# Fitting a minibinder to an SMI1/KNR4 family protein

How does a small helical protein hold on to a surface made mostly of loops, where oily side chains lie among acidic ones and exposed backbone? Burying a hydrophobic group is usually favorable, but covering a charged or polar group costs it its water. That is the problem posed by this site on an SMI1/KNR4 family protein from Bacteroidota.

Target sequence, possibly one domain of the protein: MNQIEFIPLIEPATKKGKESDTILSGTSLSNADDWYNYRKSEIEKNYTNFPEPIRKDVYQYKLFDISLEDLERVIKLHIGDTDINESISLFGGYAISKDGTIELFPQCCGLLEEIQIWKSILLEDFEEFYLSEGHPSPLIKRRGREIIIYCKDEFETFYPITIKEEIRLDYKDTKTAFIKLINELKEFSIKLDTLSDKFKTQNLSKIMIWGNNYKV

Starting binder, 66 residues: MTKEELYEILREAREEYPRISEDALELMEEMIDAGALPGEIADALMEVDPYGAVAFMRVFQEWRRR

A model of the two together, with the target as the first chain:
Amino acid sequence: MNQIEFIPLIEPATKKGKESDTILSGTSLSNADDWYNYRKSEIEKNYTNFPEPIRKDVYQYKLFDISLEDLERVIKLHIGDTDINESISLFGGYAISKDGTIELFPQCCGLLEEIQIWKSILLEDFEEFYLSEGHPSPLIKRRGREIIIYCKDEFETFYPITIKEEIRLDYKDTKTAFIKLINELKEFSIKLDTLSDKFKTQNLSKIMIWGNNYKV
Amino acid sequence: MTKEELYEILREAREEYPRISEDALELMEEMIDAGALPGEIADALMEVDPYGAVAFMRVFQEWRRR
């Protein structure tokens, strides 16, 4: 039995305090240390008690490690001056850990509302789906008693480069881990919803985590 | 992928996601003309208009599955 864990991660929004004279070229894949230092500086300008990223070379932070005070700030910057009822969920996604090693990371432009896509693994007749938010998008397939996640794309490489082209997970154990994630997110949603009045909504967690008007 | 296909994706994104900033639309056009790949366009958009990055990728992902 492999210990499988889904880890909700976010990419926090930042408000630039200075002109963009430090904008880096290339992808996070080619310039990881420079991107870490740039993002750390932006985090320090916008937040006071923000945790460290899940890994130095990945701009992703454990959702459950962020204080409500900092998360309120993340949400304020995320929505900016737009109508929160038209907002997309927070940027991020769900990492998968297998026996303490993170096998899959959210890719660029991923969203927490991807949880709605991952729910497909709970269907009795689940065969396959793309994780369509973010890029590149892995293909998740059921193969008997396994789930195989295919991390290969015609146009780009998955990041970080240590991600294997095929990730094999026990299907039953993955479903168990996902149900645990759902319950943890439901508990977290209760806590997050205590901020709803500050954002002129009754359903802050619905918008920021679960997907406000998720469409295909 | 052709520039014509990328411009079709840009037009669909603009129509479906009217919140995309003008700066983001200009950047998309410049990068398409320069021969950038879809992922490169999205990465650049994350620094200018993260909403635009999501909009572009949603339309692109839907397009490639047709």
């Amino acid at each position: 039995m492999n210990q499988i864990e889904f880890i909700p991660l976010i990419e926090p929004a930042t408000k630039k305090g200075k002109e963009s004279d430090t904008i880096l070229s290339g992808t996070s894949l080619s310039n990881a240390d420079d991107w870490y230092n740039y993002r750390k500086s932006e985090i320090e300008k916008n937040y006071t008690n923000f945790p460290e990223p899940i890994r130095k070379d990945v701009y992703q932070y454990k959702l459950f490690d962020i204080s409500l005070e900092d998360l309120e700030r993340v949400i304020k910057l995320h929505i900016g001056d737009t109508d929160i009822n038209e907002s997309i969920s927070l940027f991020g996604g769900y990492a998968i850990s297998k026996d303490g090693t993170i096998e899959l990371f959210p890719q660029c432009c991923g969203l927490l509302e991807e949880i709605q896509i991952w729910k497909s693994i709970l269907l009795e007749d689940f065969e396959e789906f793309y994780l369509s938010e973010g890029h590149p998008s892995p293909l998740i397939k059921r193969r008997g008693r396994e789930i195989i996640i295919y991390c290969k794309d015609e146009f780009e490489t998955f990041y970080p480069i240590t991600i294997k082209e095929e990730i094999r997970l026990d299907y039953k154990d993955t479903k168990t881990a996902f149900i645990k994630l759902i319950n943890e997110l439901k508990e977290f949603s209760i806590k997050l919803d205590t901020l709803s009045d500050k954002f002129k909504t009754q359903n802050l967690s619905k918008i920021m985590i679960w997907g406000n008007n998720y469409k295909v | 992928m052709t520039k014509e296909e990328l411009y079709e994706i840009l037009r669909e994104a603009r129509e479906e996601y009217p919140r995309i900033s003008e700066d983001a639309l200009e950047l998309m056009e410049e990068m398409i003309d320069a021969g950038a790949l879809p992922g490169e366009i999205a990465d650049a958009l994350m620094e200018v208009d993260p909403y635009g990055a999501v909009a572009f990728m949603r339309v692109f992902q839907e397009w490639r599955r047709r």

All structures and outcomes here come from computing the interface, and none from experiment. Each trial makes substitutions in the baseline, the best binder so far, and is compared with it.

## 1. R58K and F60M

Q: What happens when binder helix 4 trades arginine for lysine and phenylalanine for methionine?

A: The design ranks far lower. In the baseline, Arg58 forms salt bridges with the target's Glu113 and Glu133, and Phe60 rests on target Phe155. The variant has no reliable placement, so its contacts cannot be read. Lysine keeps the charge without arginine's broad guanidinium group, and methionine gives up a ring, but either change could be responsible.

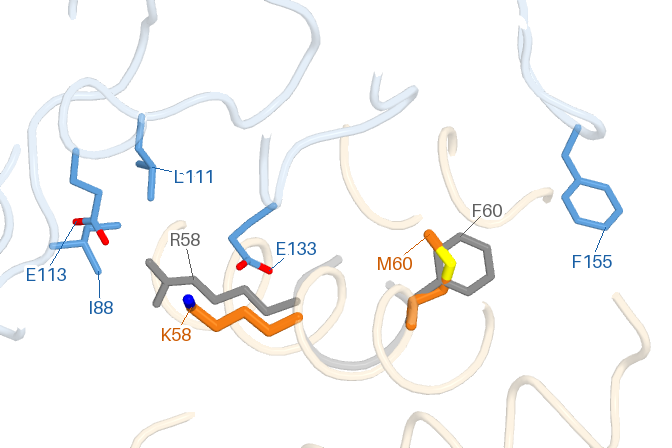
R58K and F60M near target Glu113, Glu133 and Phe155, with old side chains gray, new ones orange and target residues blue. These views use one predicted model apiece and draw its polar contacts as dashes; the text follows the consensus of the predictions, so the two can differ.

## 2. L37M and Q61H

Q: How does methionine in a binder loop fare together with histidine in helix 4?

A: The pair brings a predicted gain. Leu37 only grazes the target's Phe155, whereas the longer Met37 packs against it. Gln61 hydrogen-bonds to the backbone of target Gly134; His61 keeps that bond, adds one to the backbone of Ser132 and leans on that serine. Both changes plausibly help, though their shares are unknown, and both enter the baseline.

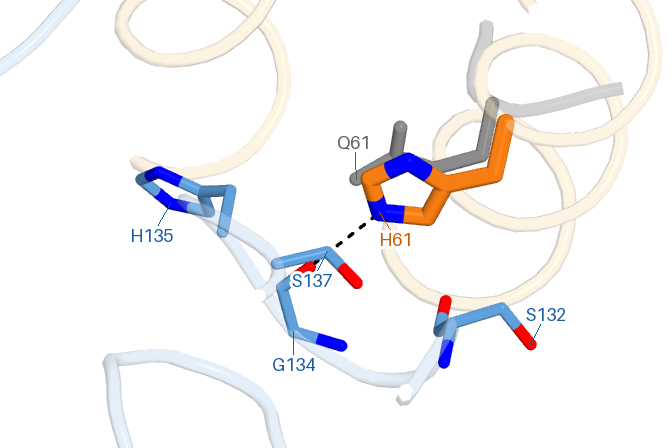
Q61H beside target Ser132, Gly134 and His135.

## 3. Y51N

Q: What follows from putting asparagine in place of Tyr51 in helix 4?

A: The modelled interaction gets weaker. Tyr51 brushes the target's Ile88, and Asn51 brushes Ile88 and Thr82. Elsewhere, binder Met57, Arg58 and His61 gain packing on target Glu133, but Met1 leaves target Phe155, Arg19 loses its hydrogen bond to the target's Glu86 backbone, and Arg65 loses one to target Ser132. These scattered changes offer no single explanation.

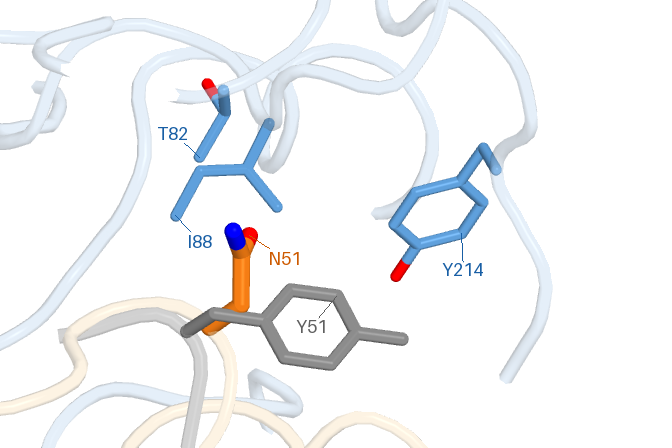
Y51N with target Thr82, Ile88 and Tyr214.

## 4. F60Y

Q: What does adding a hydroxyl to the ring at position 60 do?

A: It is predicted to stabilize the complex, and Tyr60 joins the baseline. The new ring actually makes less contact with the target's Phe155 than Phe60 does, and binder Arg65 loses its hydrogen bond to target Ser132. Meanwhile Met57, Arg58 and His61 settle against target Glu133. The benefit may be indirect, although the same packing appears with Y51N, so it cannot be the whole story.

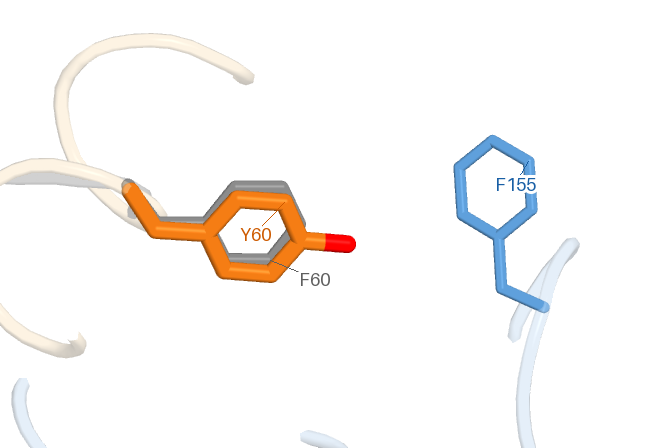
F60Y next to target Phe155.

## 5. P50V and R64T

Q: Suppose helix 4 takes valine at 50 and threonine at 64. How does it rank?

A: Far lower. In the baseline, Pro50 sits against the target's Phe91, while Arg64 pairs with target Asp153 and lies along Phe155. No dependable pose emerges for the variant. Threonine cannot make a salt bridge, and replacing proline may alter the start of the helix, but the two effects cannot be separated.

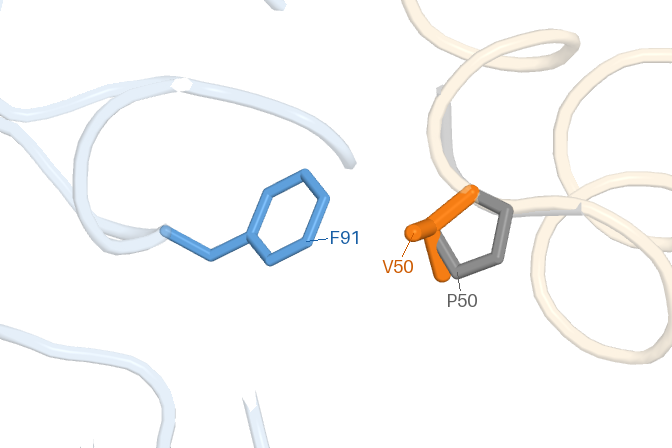
P50V beside target Phe91.

## 6. M37I

Q: Does it matter whether the hydrophobic loop residue at 37 is methionine or isoleucine?

A: Yes, isoleucine gives a predicted loss. Met37 packs against the target's Phe155, while Ile37 makes only glancing contact, as the original leucine does. A long, unbranched side chain seems to reach this ring better than a branched one.

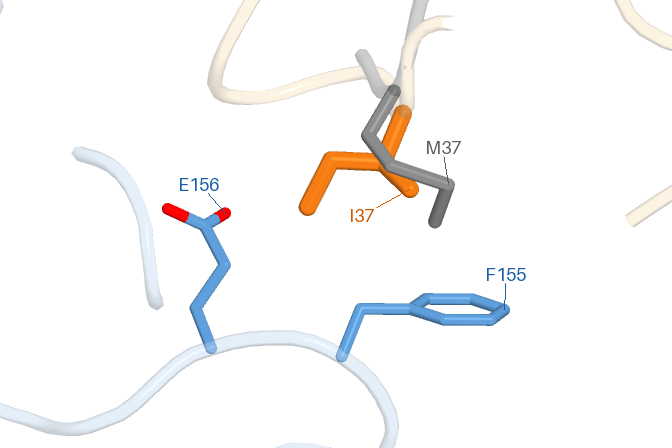
M37I near target Phe155 and Glu156.

## 7. M46F

Q: What comes of exchanging Met46 in helix 3 for phenylalanine?

A: The modelled interaction gets much weaker. Both side chains pack against the target's Phe91 and Cys109, so the identity of the partners does not explain it. Perhaps flexible methionine follows the shape of this surface in a way that a rigid ring cannot.

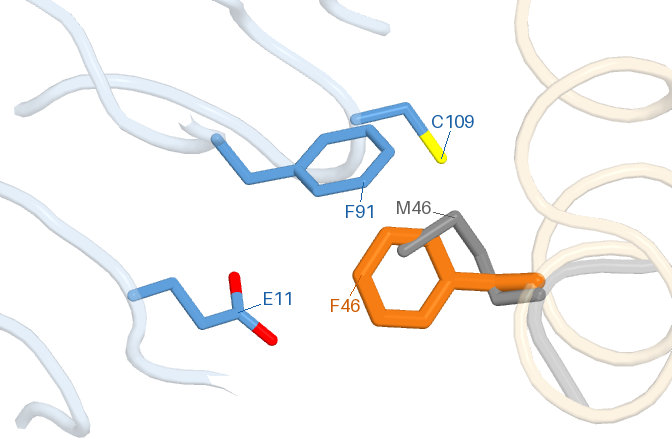
M46F with target Glu11, Phe91 and Cys109.

## 8. M1Q

Q: How does the design respond to glutamine at its first position?

A: It ranks lower. Met1 lies against the target's Phe155, which Gln1 scarcely reaches. Binder Met57 also loses its packing on target Glu133, while His61 gains a hydrogen bond to the target's Ser132 backbone. A polar amide is probably a poorer neighbor for the aromatic ring than methionine's thioether.

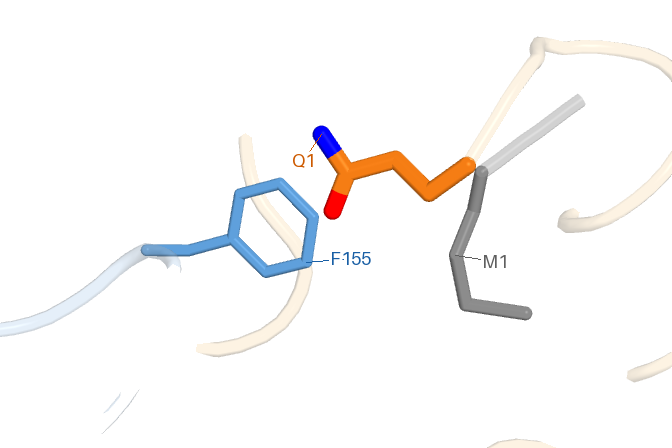
M1Q beside target Phe155.

## 9. R65I

Q: What if Arg65, near the end of helix 4, becomes isoleucine?

A: The predicted loss is large. Ile65 packs on the target's Tyr130, as Arg65 does, but the whole binder shifts. Its Glu16 forms a salt bridge with target Lys215, and its Tyr17 and Pro18 meet target Tyr214 and Val216. In exchange, Pro50 and Val54 leave target Phe91, and His61 leaves target Glu133. The new contacts apparently do not repay the old ones.

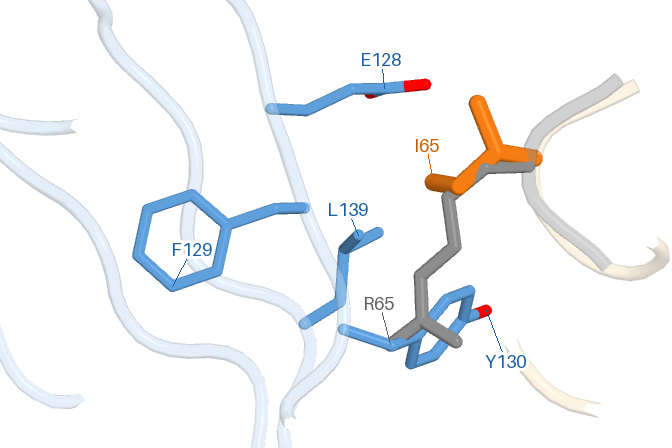
R65I near target Glu128, Phe129, Tyr130 and Leu139, with the old binder laid onto the new pose.

## 10. F56L

Q: What is the effect of leucine in place of Phe56 in helix 4?

A: The design ranks higher, and Leu56 is carried forward. Neither residue has a lasting contact with the target, so the interface contacts offer no explanation. Leucine might improve the binder's own packing or the seating of helix 4, but that is conjecture.

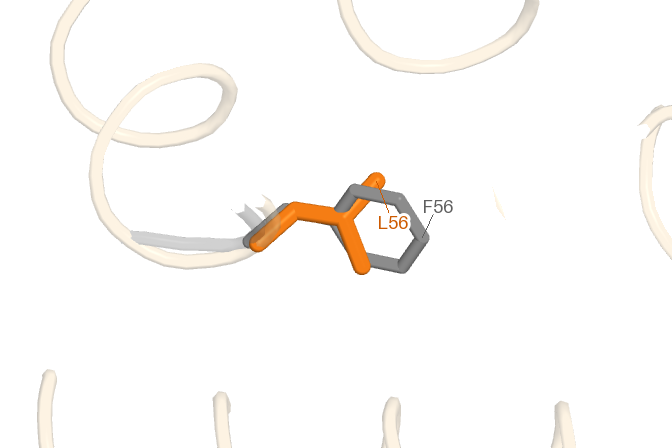
F56L, with no target residue close enough to be drawn.

## 11. Y51F and R64E

Q: How does helix 4 fare with phenylalanine at 51 and glutamate at 64?

A: The pair is predicted to destabilize the complex greatly. Phe51 packs on the target's Ile88, which Tyr51 only skims. Glu64, however, sets a negative charge near target Asp153, where Arg64 makes a salt bridge and also packs on Phe155. Binder Met57 loses contact with target Glu133 too. Repulsion is the likeliest cause, though neither substitution is tested alone.

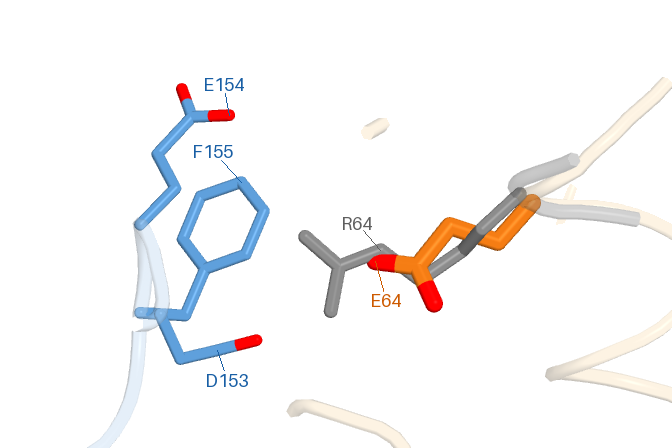
R64E with target Asp153, Glu154 and Phe155.

## 12. V54L

Q: What does one extra carbon do at position 54 of helix 4?

A: It makes the modelled interaction far weaker. Val54 nestles among the target's Ile88, Phe91 and Leu111. Leu54 keeps Ile88 and Leu111 but loses Phe91, and binder Met57, Arg58 and His61 all stop packing on target Glu133. The larger side chain may prop the helix away from the surface.

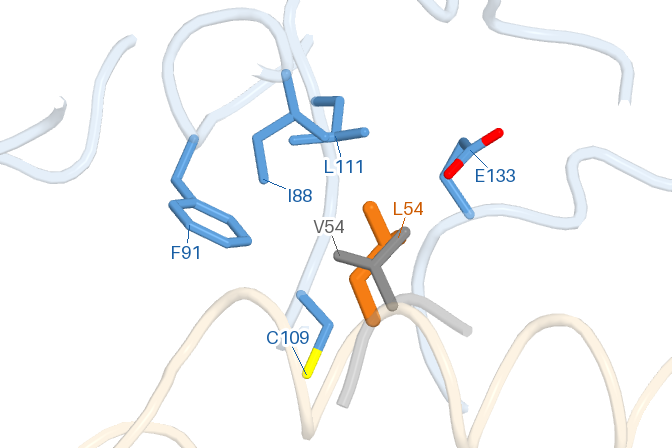
V54L among target Ile88, Phe91, Cys109, Leu111 and Glu133.

## 13. R58E

Q: What happens when the charge at position 58 is reversed?

A: The design ranks far lower. Arg58 bridges the target's Glu113 and Glu133, whereas Glu58 loses those salt bridges and brings a like charge close to Glu133. Binder Met57 and His61 lose their packing on that glutamate, and His61 also leaves target His135, though it gains a bond to the Ser132 backbone. This acidic patch appears to call for a positive partner, and the earlier loss with lysine, made alongside F60M, leaves open whether charge alone is enough.

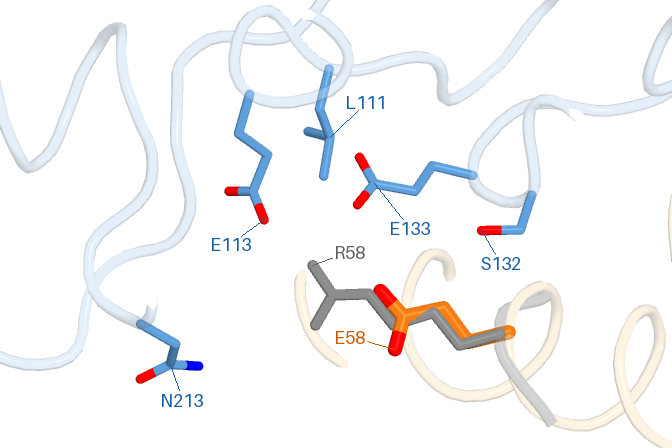
R58E near target Leu111, Glu113, Ser132 and Glu133.

## 14. M46Y and Y51D

Q: Where do tyrosine at 46 and aspartate at 51 leave the design?

A: With a predicted loss. Tyr46 keeps methionine's contact with the target's Phe91, gives up Cys109, and packs on and hydrogen-bonds to Glu11. Asp51 sits closer against target Ile88 than Tyr51 does, and His61 gains a bond to the target's Glu133 backbone. The loss is milder than with M46F, so bulk alone seems not to govern position 46. The new bond to Glu11 may compensate in part, but the second substitution clouds the comparison.

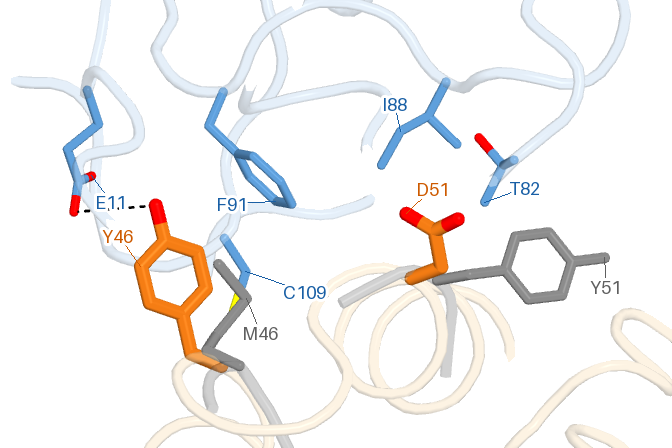
M46Y and Y51D with target Glu11, Thr82, Ile88, Phe91 and Cys109.

## 15. D43R and H61R

Q: What results from placing arginines at 43 in helix 3 and 61 in helix 4?

A: A large predicted loss. In the baseline, Asp43 hydrogen-bonds to the target's His135, while His61 packs on target Ser132, Glu133 and His135 and bonds to the Gly134 backbone. The variant cannot be placed with confidence. Both neighbors of His135 change at once, so this trial cannot apportion the effect.

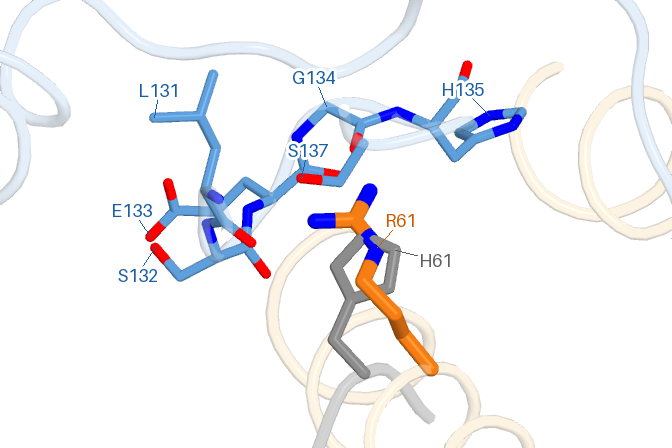
H61R beside the target loop from Leu131 to His135, with the variant laid onto the earlier design's pose.

## 16. H61R

Q: And what does arginine at 61 do by itself?

A: The design again ranks far lower, so this substitution suffices for a large loss. Arg61 hydrogen-bonds to the backbone of the target's Ser132 and Gly134 and packs on Ser132 and Glu133, but lacks histidine's contact with His135. Binder Ala42 picks up target His135, while Met57 and Arg58 lose their packing on Glu133. A compact ring probably fits this loop better, even though arginine makes good polar contacts.

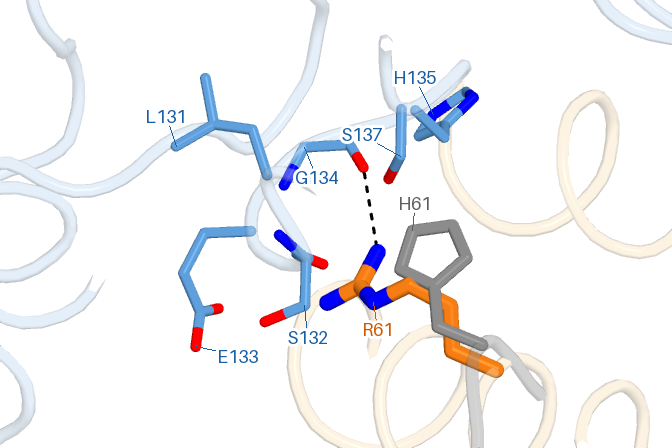
H61R with target Ser132, Glu133, Gly134 and His135.

## 17. M46V and M57Q

Q: How does the binder fare when two methionines become valine and glutamine?

A: The modelled interaction weakens sharply. Met46 packs on the target's Phe91 and Cys109, whereas the short Val46 only skims Cys109. Gln57 keeps methionine's contact with target His135 but not with Glu133. Each substitution removes packing, and either or both could account for the result.

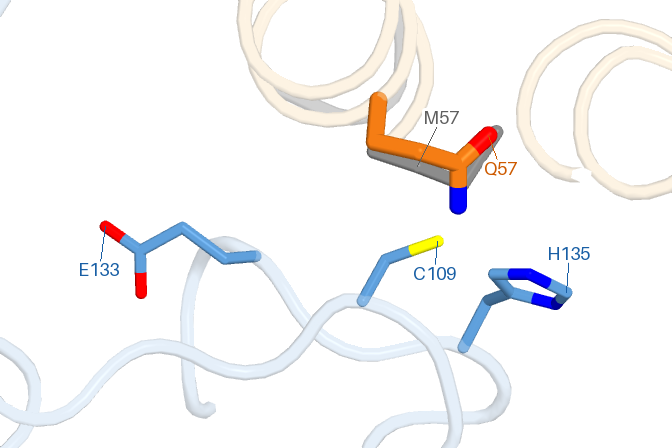
M57Q near target Cys109, Glu133 and His135.

## 18. G39A

Q: What does adding a methyl group at Gly39 in helix 3 do?

A: It is predicted to destabilize the complex substantially. Gly39 lightly touches the target's His135 and Glu156, and Ala39 presses against His135. An added contact need not be favorable: the methyl may crowd the histidine, or the binder's backbone may need glycine here.

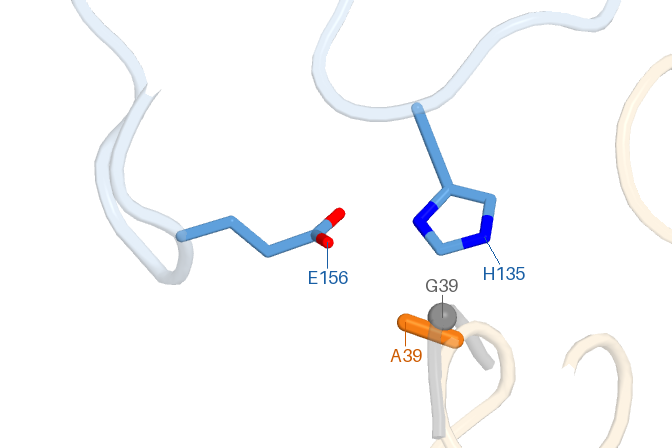
G39A beside target His135 and Glu156.

## The best design and what the target wants

The best design is the baseline reached in trial 10. It carries L37M, F56L, F60Y and Q61H, and it ranks far higher than the start, with a confidently predicted interface.

Final sequence: MTKEELYEILREAREEYPRISEDALELMEEMIDAGAMPGEIADALMEVDPYGAVALMRVYHEWRRR

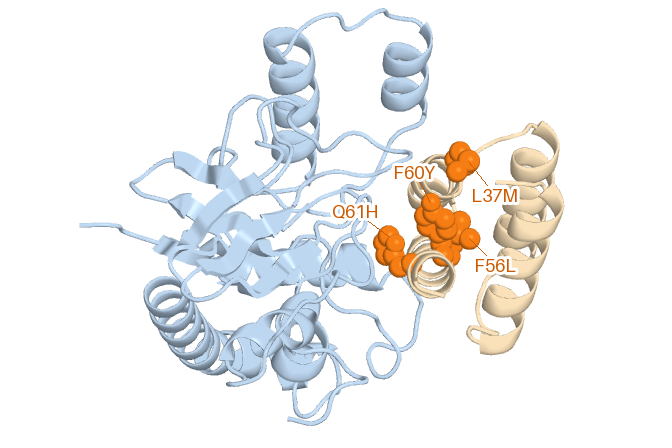
The whole final complex, with the target pale blue, the binder pale orange and the side chains that differ from the start as orange spheres.

The predictions favor a binder whose helices 3 and 4 fit the hydrophobic patch closely: flexible Met46 against the target's Phe91 and Cys109, Pro50 against Phe91, and small Val54 among Ile88, Phe91 and Leu111. They favor positive charge opposite the acids, with Arg58 facing target Glu113 and Glu133 and Arg64 facing target Asp153, though position 64 is only changed in pairs.

Along the target loop from Ser132 to His135, the favored arrangement has compact, polar His61, supported by Met57 and Asp43, with glycine at 39. Methionine is preferred at 37 and 1, near target Phe155, although the Met1 contact is not a steady feature of the final model. Arg65 lies on target Tyr130 and seems to help hold the pose. At the edge, binder Arg19 bonds to the target's Glu86 backbone and Glu47 pairs with target Lys16, both untested by substitution. Tyr60 and Leu56 are favored despite little or no direct contact.

The predictions argue against acids facing the target's acids, extra bulk at 39 or 54, arginine at 61, isoleucine at 37 or 65, asparagine at 51, and replacing Met46. On this surface, they favor side chains of matching shape and charge over those that merely add a contact.